How does a small protein hold on to a surface where oily side chains lie among charged ones? Covering the oily groups releases water, but covering a charge is costly unless it finds a partner. The target here, an HPt domain-containing protein from Pirellulaceae, poses this problem with leucine, isoleucine and methionine interspersed with acidic and basic residues on a mostly helical face.

Target sequence, possibly one domain of the protein: MIKSKQLIPRFAEAISRLGGDEGLLREMAAITSADLPEVINETDQALCAGKSDQAASGLHKLKGMLSTFETGGATIEIEEMLSFARHREVAKAKTKFDHHRSEIDELVAEIALIATESFCGSGFQPALPIRFRKP

Starting design, a 69-residue minibinder: QKELKKYFKELFKKFKKSGDKKKLRLFRRMLKHMRKEKTSPEFMELFVDFMEGLIDPDSDPSKKKKKKD

A model of the two together, with the target as the first chain:
């Protein structure tokens, strides 16, 4: 009963924006999920340290990486955090980041699930080495 | 139009310099998708933001130097 198939409705708008290309979305998810934990950690560290330029850089990365999967919800909140950081209101950005952290983590986990699902479908077209053709 | 082409060339060089072949392949695939006329200006902006999020603007080596103790 537990199904990764239930993740597709959450990303239906993202798939529609890609013209229905689920394979492209899965490739985006695989690459994004590999980088997301480090970006989140760097952003959290910069927010904790009060480093407004570094926090803004990390929040901009998070917004960019997540927005193609979901344009509402947590990504709207990240935009507001970015605005706080750019105006040197890092404490406000930190408070908002902490408030929405579980929401961000949930989105990241769902992106990672899409990534792992993509290799079950049709990964059986290996390039045969030409050496097998020698007379 | 011309500014976008120049910007995409710069992004391509950064992904190539990073050595991350998966990101470079994804970038090419996204460009191919944009050529199919299904790309709205709104989606073009999302693509740009996505690619910028994936690239480390300078691959800062000073961030990797950690002093112990």

Every structure and binding change here is a computed prediction, not an experimental observation. The binder meets the target through helices 2 and 3. Each variant is built on the running best, initially the starting design, and its swaps are kept only if it is predicted to bind better.

## Variant 1

Problem: Would P57V tighten or loosen the grip on the target?

Solution: Tighten it, the model predicts. In helix 3, proline only grazes target K61, whereas valine rests against target D35, and binder D56 now reaches K61. Proline lacks a backbone NH for helical hydrogen bonding, so removing it may let this stretch settle. P57V is carried forward.

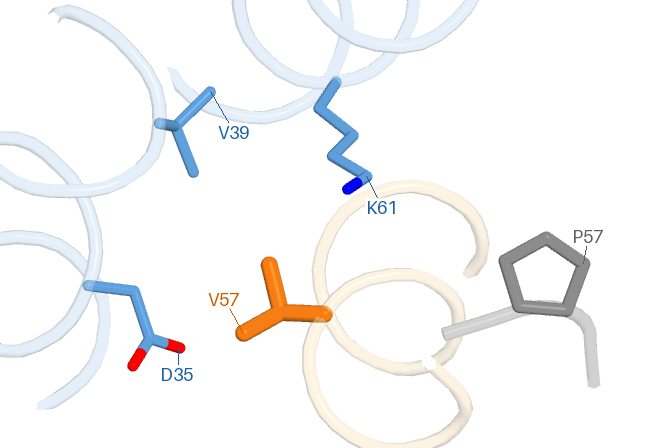
P57V near target D35, V39 and K61, with the old binder laid onto the new pose; the old side chain is gray, the new one orange and target residues blue. Each close-up shows one of several predicted models, with close polar atoms joined by dashes; the text goes by what most predictions agree on, which may be fewer bonds.

## Variant 2

Problem: What is R29Y likely to do to binding?

Solution: Likely diminish it. From helix 2, arginine forms salt bridges with target D21 and E27. Tyrosine still touches target L24 and hydrogen-bonds to D21, but a neutral hydroxyl is probably a poor substitute for a positive charge between acids.

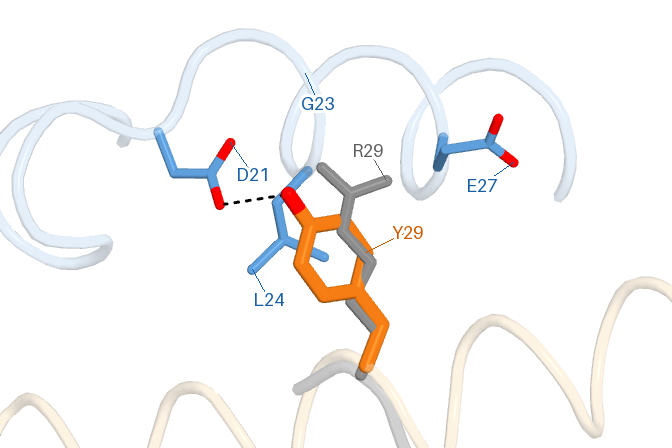
R29Y with target D21, L24 and E27.

## Variant 3

Problem: Does F43D+P61R lose or gain affinity relative to the running best?

Solution: It gains predicted affinity. Both positions lie in helix 3. Binder P61 has no steady partner, but R61 forms salt bridges with target D35 and E38, and binder K64 pairs with target E42. D43 keeps phenylalanine's contact with target R17 but gives up L18. The new charge pairs are a plausible cause, though neither swap is tested alone. Both are carried forward.

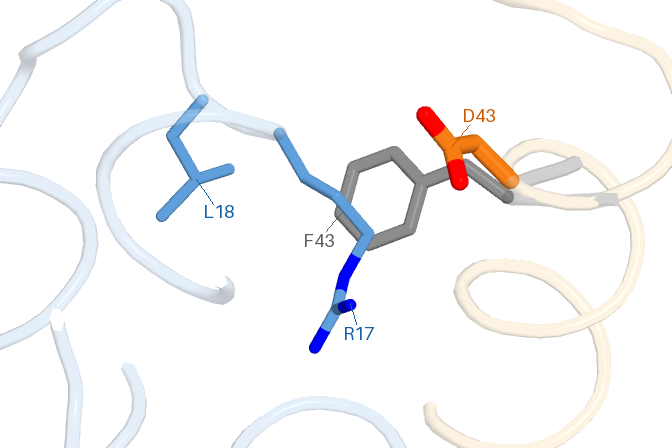
F43D with target R17 and L18.

## Variant 4

Problem: Rank M30I against the running best: which binds more strongly?

Solution: Neither; they look equivalent in the prediction. Methionine in helix 2 touches target L24 and M28, while isoleucine keeps only M28. The L24 contact seems dispensable.

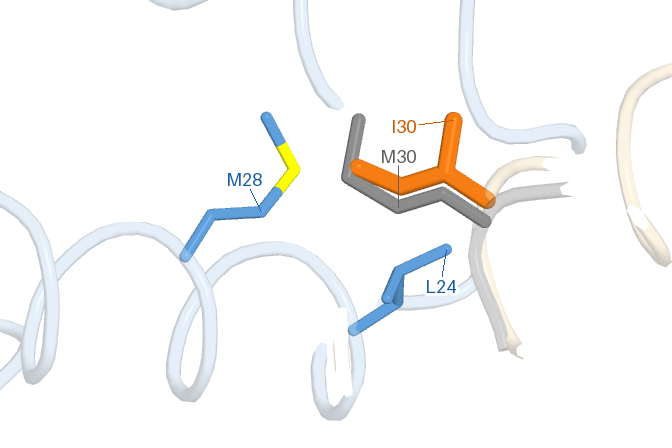
M30I with target L24 and M28.

## Variant 5

Problem: Does L26F make the binder stick better?

Solution: No, it makes predicted binding worse. Leucine in helix 2 nestles against target E27, M28 and I31. Phenylalanine keeps these and adds L24, which binder M30 loses. The ring may fit less comfortably despite touching more.

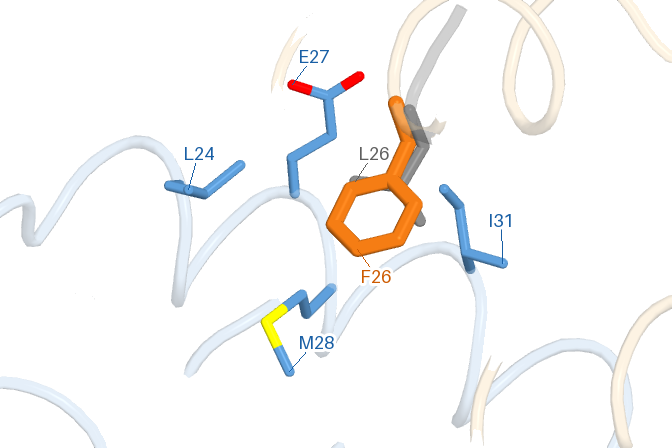
L26F with target L24, E27, M28 and I31.

## Variant 6

Problem: Is K22R+P41A predicted to be the better binder?

Solution: No, predicted comparable. In helix 2, lysine skims target E27 and I31, while arginine lies more firmly on I31 with the same charge. Position 41, in helix 3, has no steady contact as either proline or alanine.

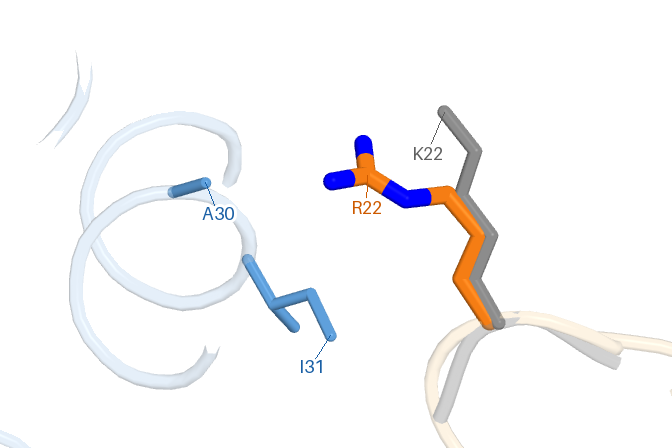
K22R with target A30 and I31.

## Variant 7

Problem: Would H33F+L54K tighten or loosen the grip?

Solution: Loosen it greatly, the model predicts. Histidine in helix 2 hydrogen-bonds to the backbone of target R17 and L18, which phenylalanine's ring cannot do. In helix 3, leucine covers target I31 and M65. Lysine keeps those contacts, adding hydrogen bonds to I31 and T32 and a salt bridge to D35, but brings a charge onto an oily patch. Either swap could be responsible.

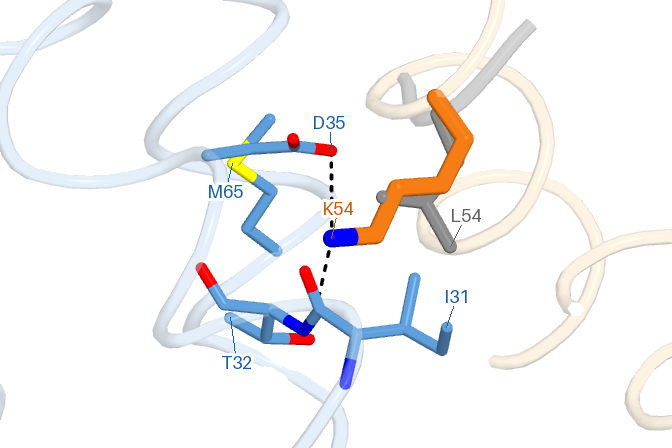
L54K with target I31, T32, D35 and M65.

## Variant 8

Problem: What is M30L+G53A likely to do to binding?

Solution: Likely nothing. Leucine in helix 2 only brushes target L18 and L24, giving up methionine's hold on M28. In helix 3, alanine meets target K61 and G64, where glycine makes little contact. The effects may be small or may cancel.

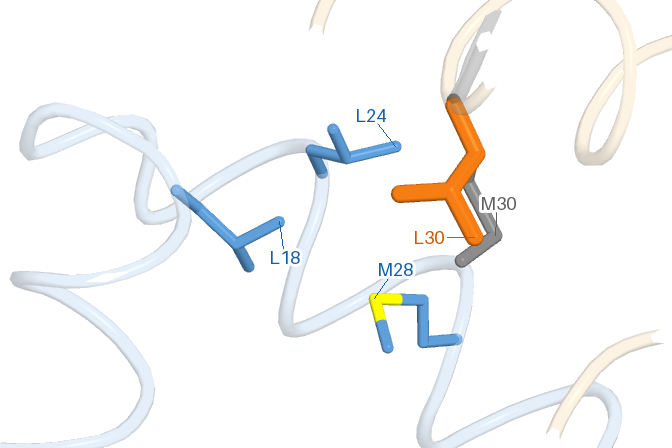
M30L with target L18, L24 and M28.

## Variant 9

Problem: Does D56E+V57R lose or gain affinity?

Solution: It loses predicted affinity. In helix 3, E56 touches target K61 as aspartate does, and R57 keeps valine's contact with target D35 while adding salt bridges to E38 and E42. However, binder M30 lifts off target L24 and M28. Perhaps the binder shifts, and the exposed salt bridges do not repay the cost.

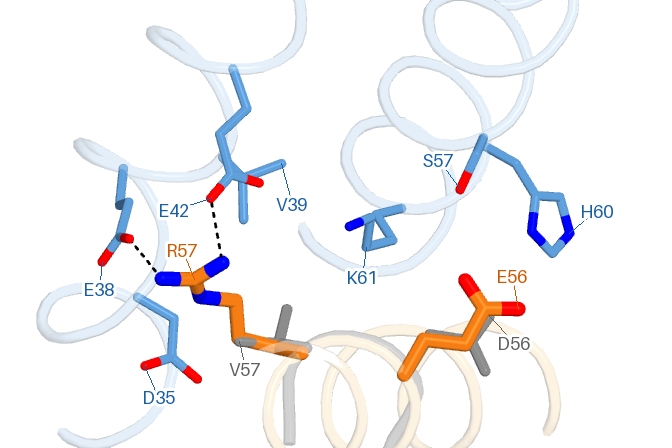
V57R and D56E with target D35, E38, E42 and K61.

## Variant 10

Problem: Rank F50V+D60R against the running best: which binds more strongly?

Solution: The running best, by a wide predicted margin. In helix 3, phenylalanine lies against target M28, M65 and T68, a patch that valine hardly reaches. D60R trades attraction to target K61 and repulsion from E42 for the reverse, and binder R61 loses its bridge to target D35. The poorly filled patch is a likely cost, though it is not isolated.

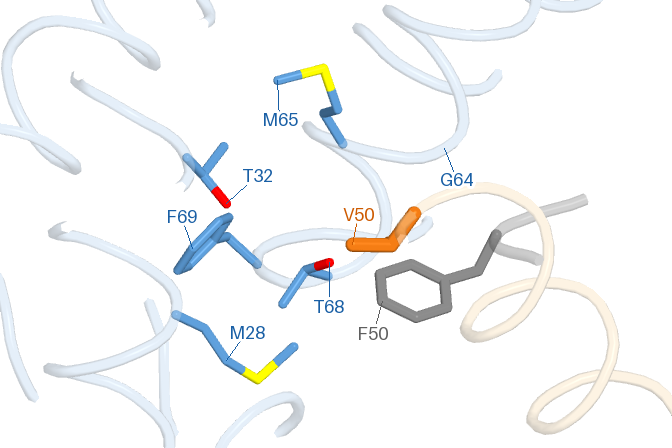
F50V with target M28, G64, M65 and T68.

## Variant 11

Problem: Does K23W+L26I make the binder stick better?

Solution: No, predicted binding worsens. In helix 2, tryptophan keeps lysine's contact with target I31 but cannot form its salt bridge with D35. Isoleucine retains leucine's partners and adds target L24, yet binder M30 loses L24 and M28. Lost charge and altered shape may both contribute.

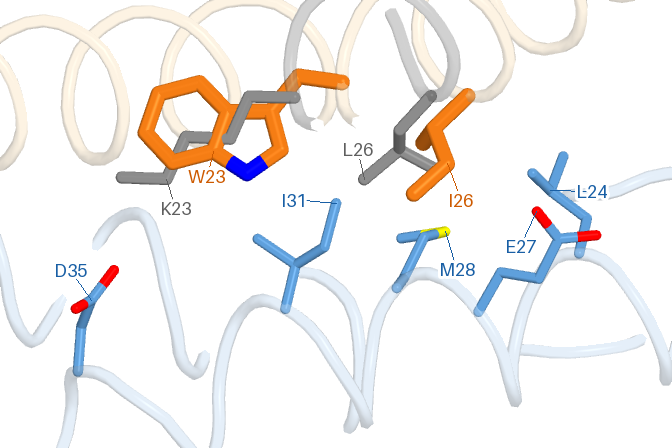
L26I and K23W with target L24, E27, M28, I31 and D35.

## Variant 12

Problem: Is R25F+L54G predicted to be the better binder?

Solution: No, predicted far worse. R25F removes a salt bridge from helix 2 to target E27. L54G takes away the side chain covering target I31 and M65, and nearby binder D56 and V57 lose their contacts too. Glycine may also unsettle helix 3, but the swaps cannot be separated here.

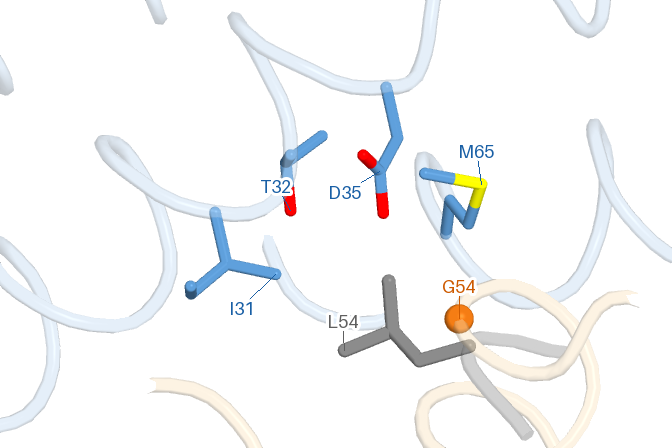
L54G with target I31, T32, D35 and M65.

## Variant 13

Problem: Would K23D+F50D tighten or loosen the grip?

Solution: Loosen it severely, the model predicts. The variant has no reliable docked arrangement, so its contacts are unknown. Presumably an acid is unwelcome both where binder K23 pairs with target D35 and where binder F50 covers target M28, M65 and T68.

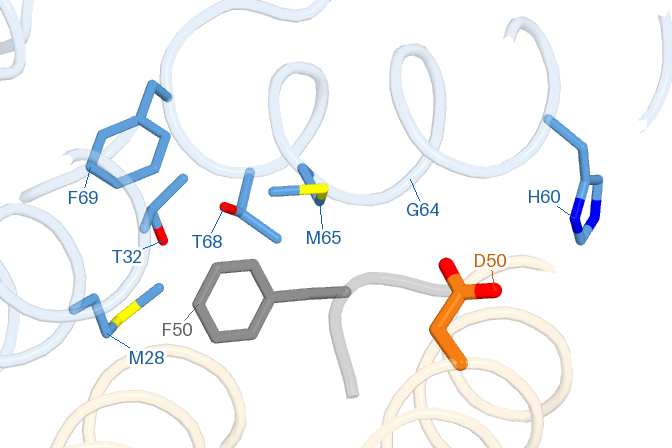
F50D near target M28, M65 and T68, with the variant laid onto the earlier design's pose.

## Variant 14

Problem: What is E37Q+R61H likely to do to binding?

Solution: Likely nothing. Position 37, in helix 2, grazes target G19 either way. H61 replaces arginine's salt bridges to target D35 and E38 with a hydrogen bond and packing against E38. Those bridges therefore seem replaceable, which tempers the explanation offered for variant 3.

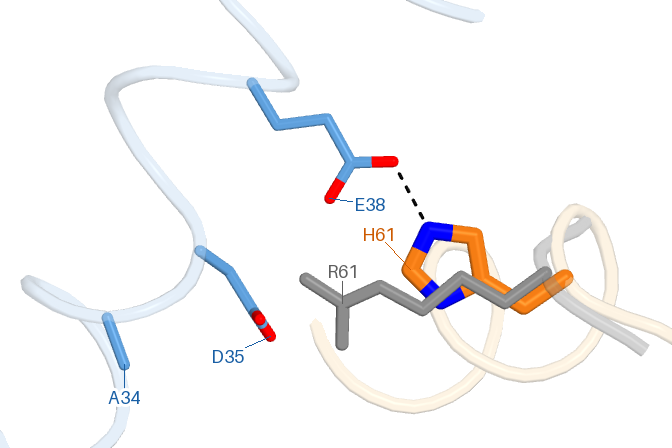
R61H with target A34, D35 and E38.

## Variant 15

Problem: Does L26K lose or gain affinity?

Solution: It loses a great deal of predicted affinity. Lysine keeps only target I31, dropping leucine's contacts with E27 and M28, and forms no salt bridge with E27. Although binder H33 gains a hydrogen bond to target D21, position 26 appears to need hydrophobic packing.

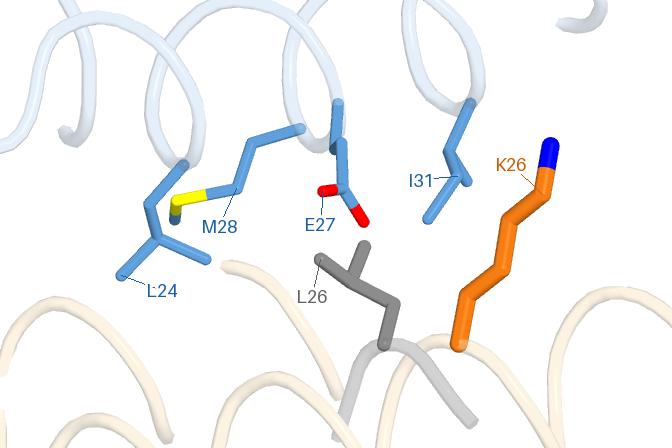
L26K with target L24, E27, M28 and I31.

## Variant 16

Problem: Rank K64G against the running best: which binds more strongly?

Solution: Neither; the predictions look equivalent. Glycine removes a salt bridge from helix 3 to target E42, while binder V57 picks up target M65. A charge pair at the edge, probably bathed in water, may be worth little.

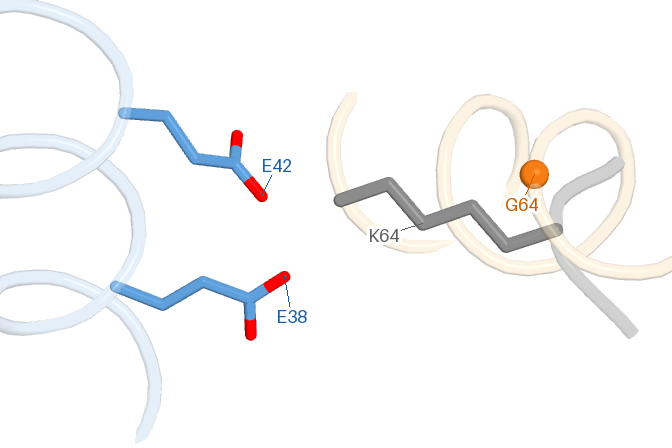
K64G with target E38 and E42.

## Variant 17

Problem: Does L26F+L54Q make the binder stick better?

Solution: No, predicted binding is worse. F26 again adds target L24, while binder M30 loses L24 and M28. Polar Q54 only skirts target I31 and M65, which leucine covers. New contacts, including a salt bridge from binder D43 to target R17, do not compensate. L26F is unfavorable alone, so glutamine's share is unclear.

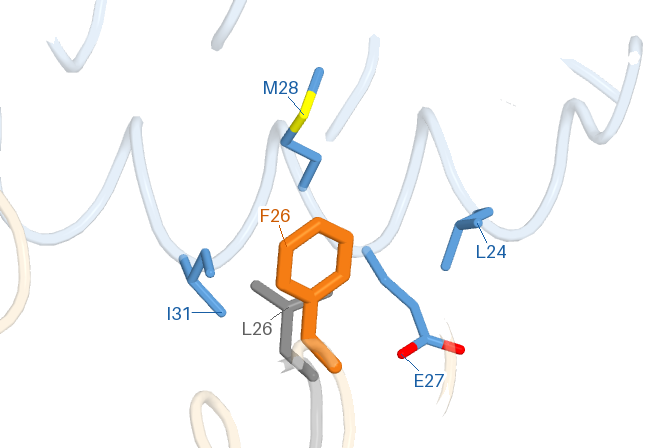
L26F with target L24, E27, M28 and I31.

## Variant 18

Problem: Is F50M predicted to be the better binder?

Solution: No, predicted comparable. Methionine keeps target M28 and T68, loses M65, and forms a backbone hydrogen bond with target G64. A long hydrophobic side chain can apparently stand in for the ring.

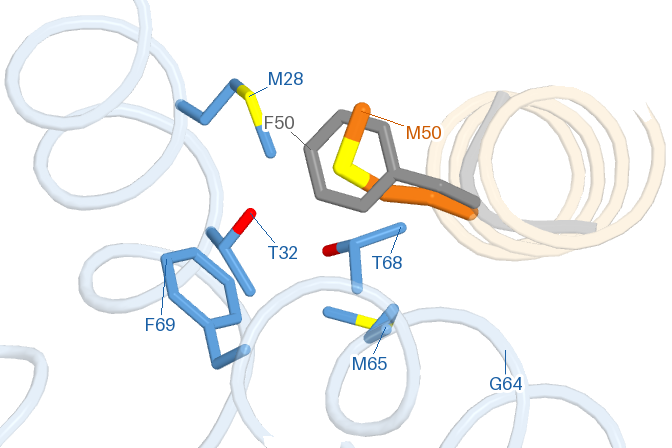
F50M with target M28, G64, M65 and T68.

## Variant 19

Problem: Would K22R+H33N tighten or loosen the grip?

Solution: Tighten it, the model predicts. In helix 2, R22 again settles on target I31. Asparagine keeps histidine's hydrogen bond to the backbone of target L18 and its packing on L18 and L24, but drops the bond to R17. Binder E37 moves against target G19. Since K22R gives no gain alongside P41A, the smaller amide at 33 may be what helps, but it is never tested alone. Both swaps are carried forward.

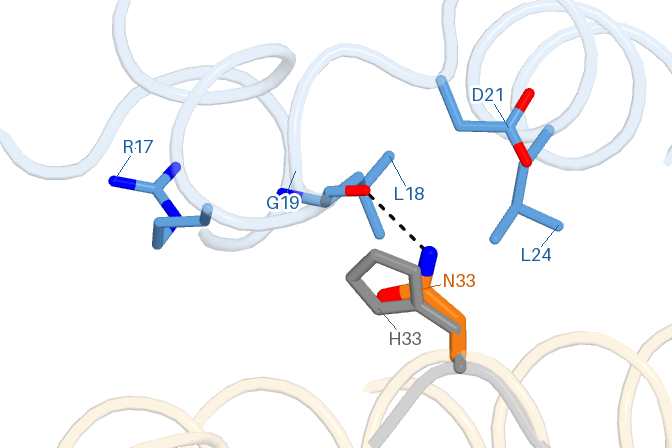
H33N with target R17, L18, G19 and L24.

## The resulting design

The overall best is K22R+H33N+F43D+P57V+P61R. It has a confidently modelled interface and is predicted to bind far better than the start.

Final sequence: QKELKKYFKELFKKFKKSGDKRKLRLFRRMLKNMRKEKTSPEDMELFVDFMEGLIDVDSDRSKKKKKKD

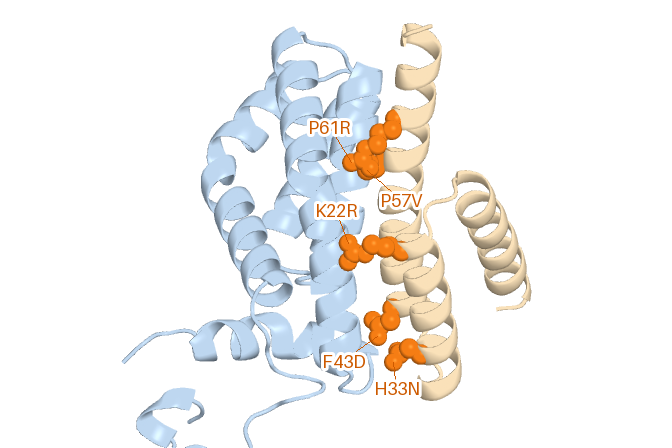
The final complex, with the target pale blue, the binder pale orange and side chains that differ from the start as orange spheres.

## What this target wants

The predictions favor a hydrophobic center on the binder: leucine at 26 against target M28 and I31, phenylalanine or methionine at 50 against M28 and T68, and leucine at 54 against I31. The evidence is most direct at 26, since the unfavorable swaps at 50 and 54 all come with a second change.

Around that center, they favor binder R29 between target D21 and E27 and, less certainly, K23 and R25 facing target D35 and E27. Position 33 appears to suit a compact hydrogen-bond donor facing the backbone of target L18. In helix 3, valine is favored over proline at 57, and D43 with R61 is favored as a pair. Positions 30, 61 and 64 tolerate some variation.

The predictions argue against putting charges or short side chains in the hydrophobic center, enlarging position 26 to a ring, or accepting a swap simply because it adds salt bridges.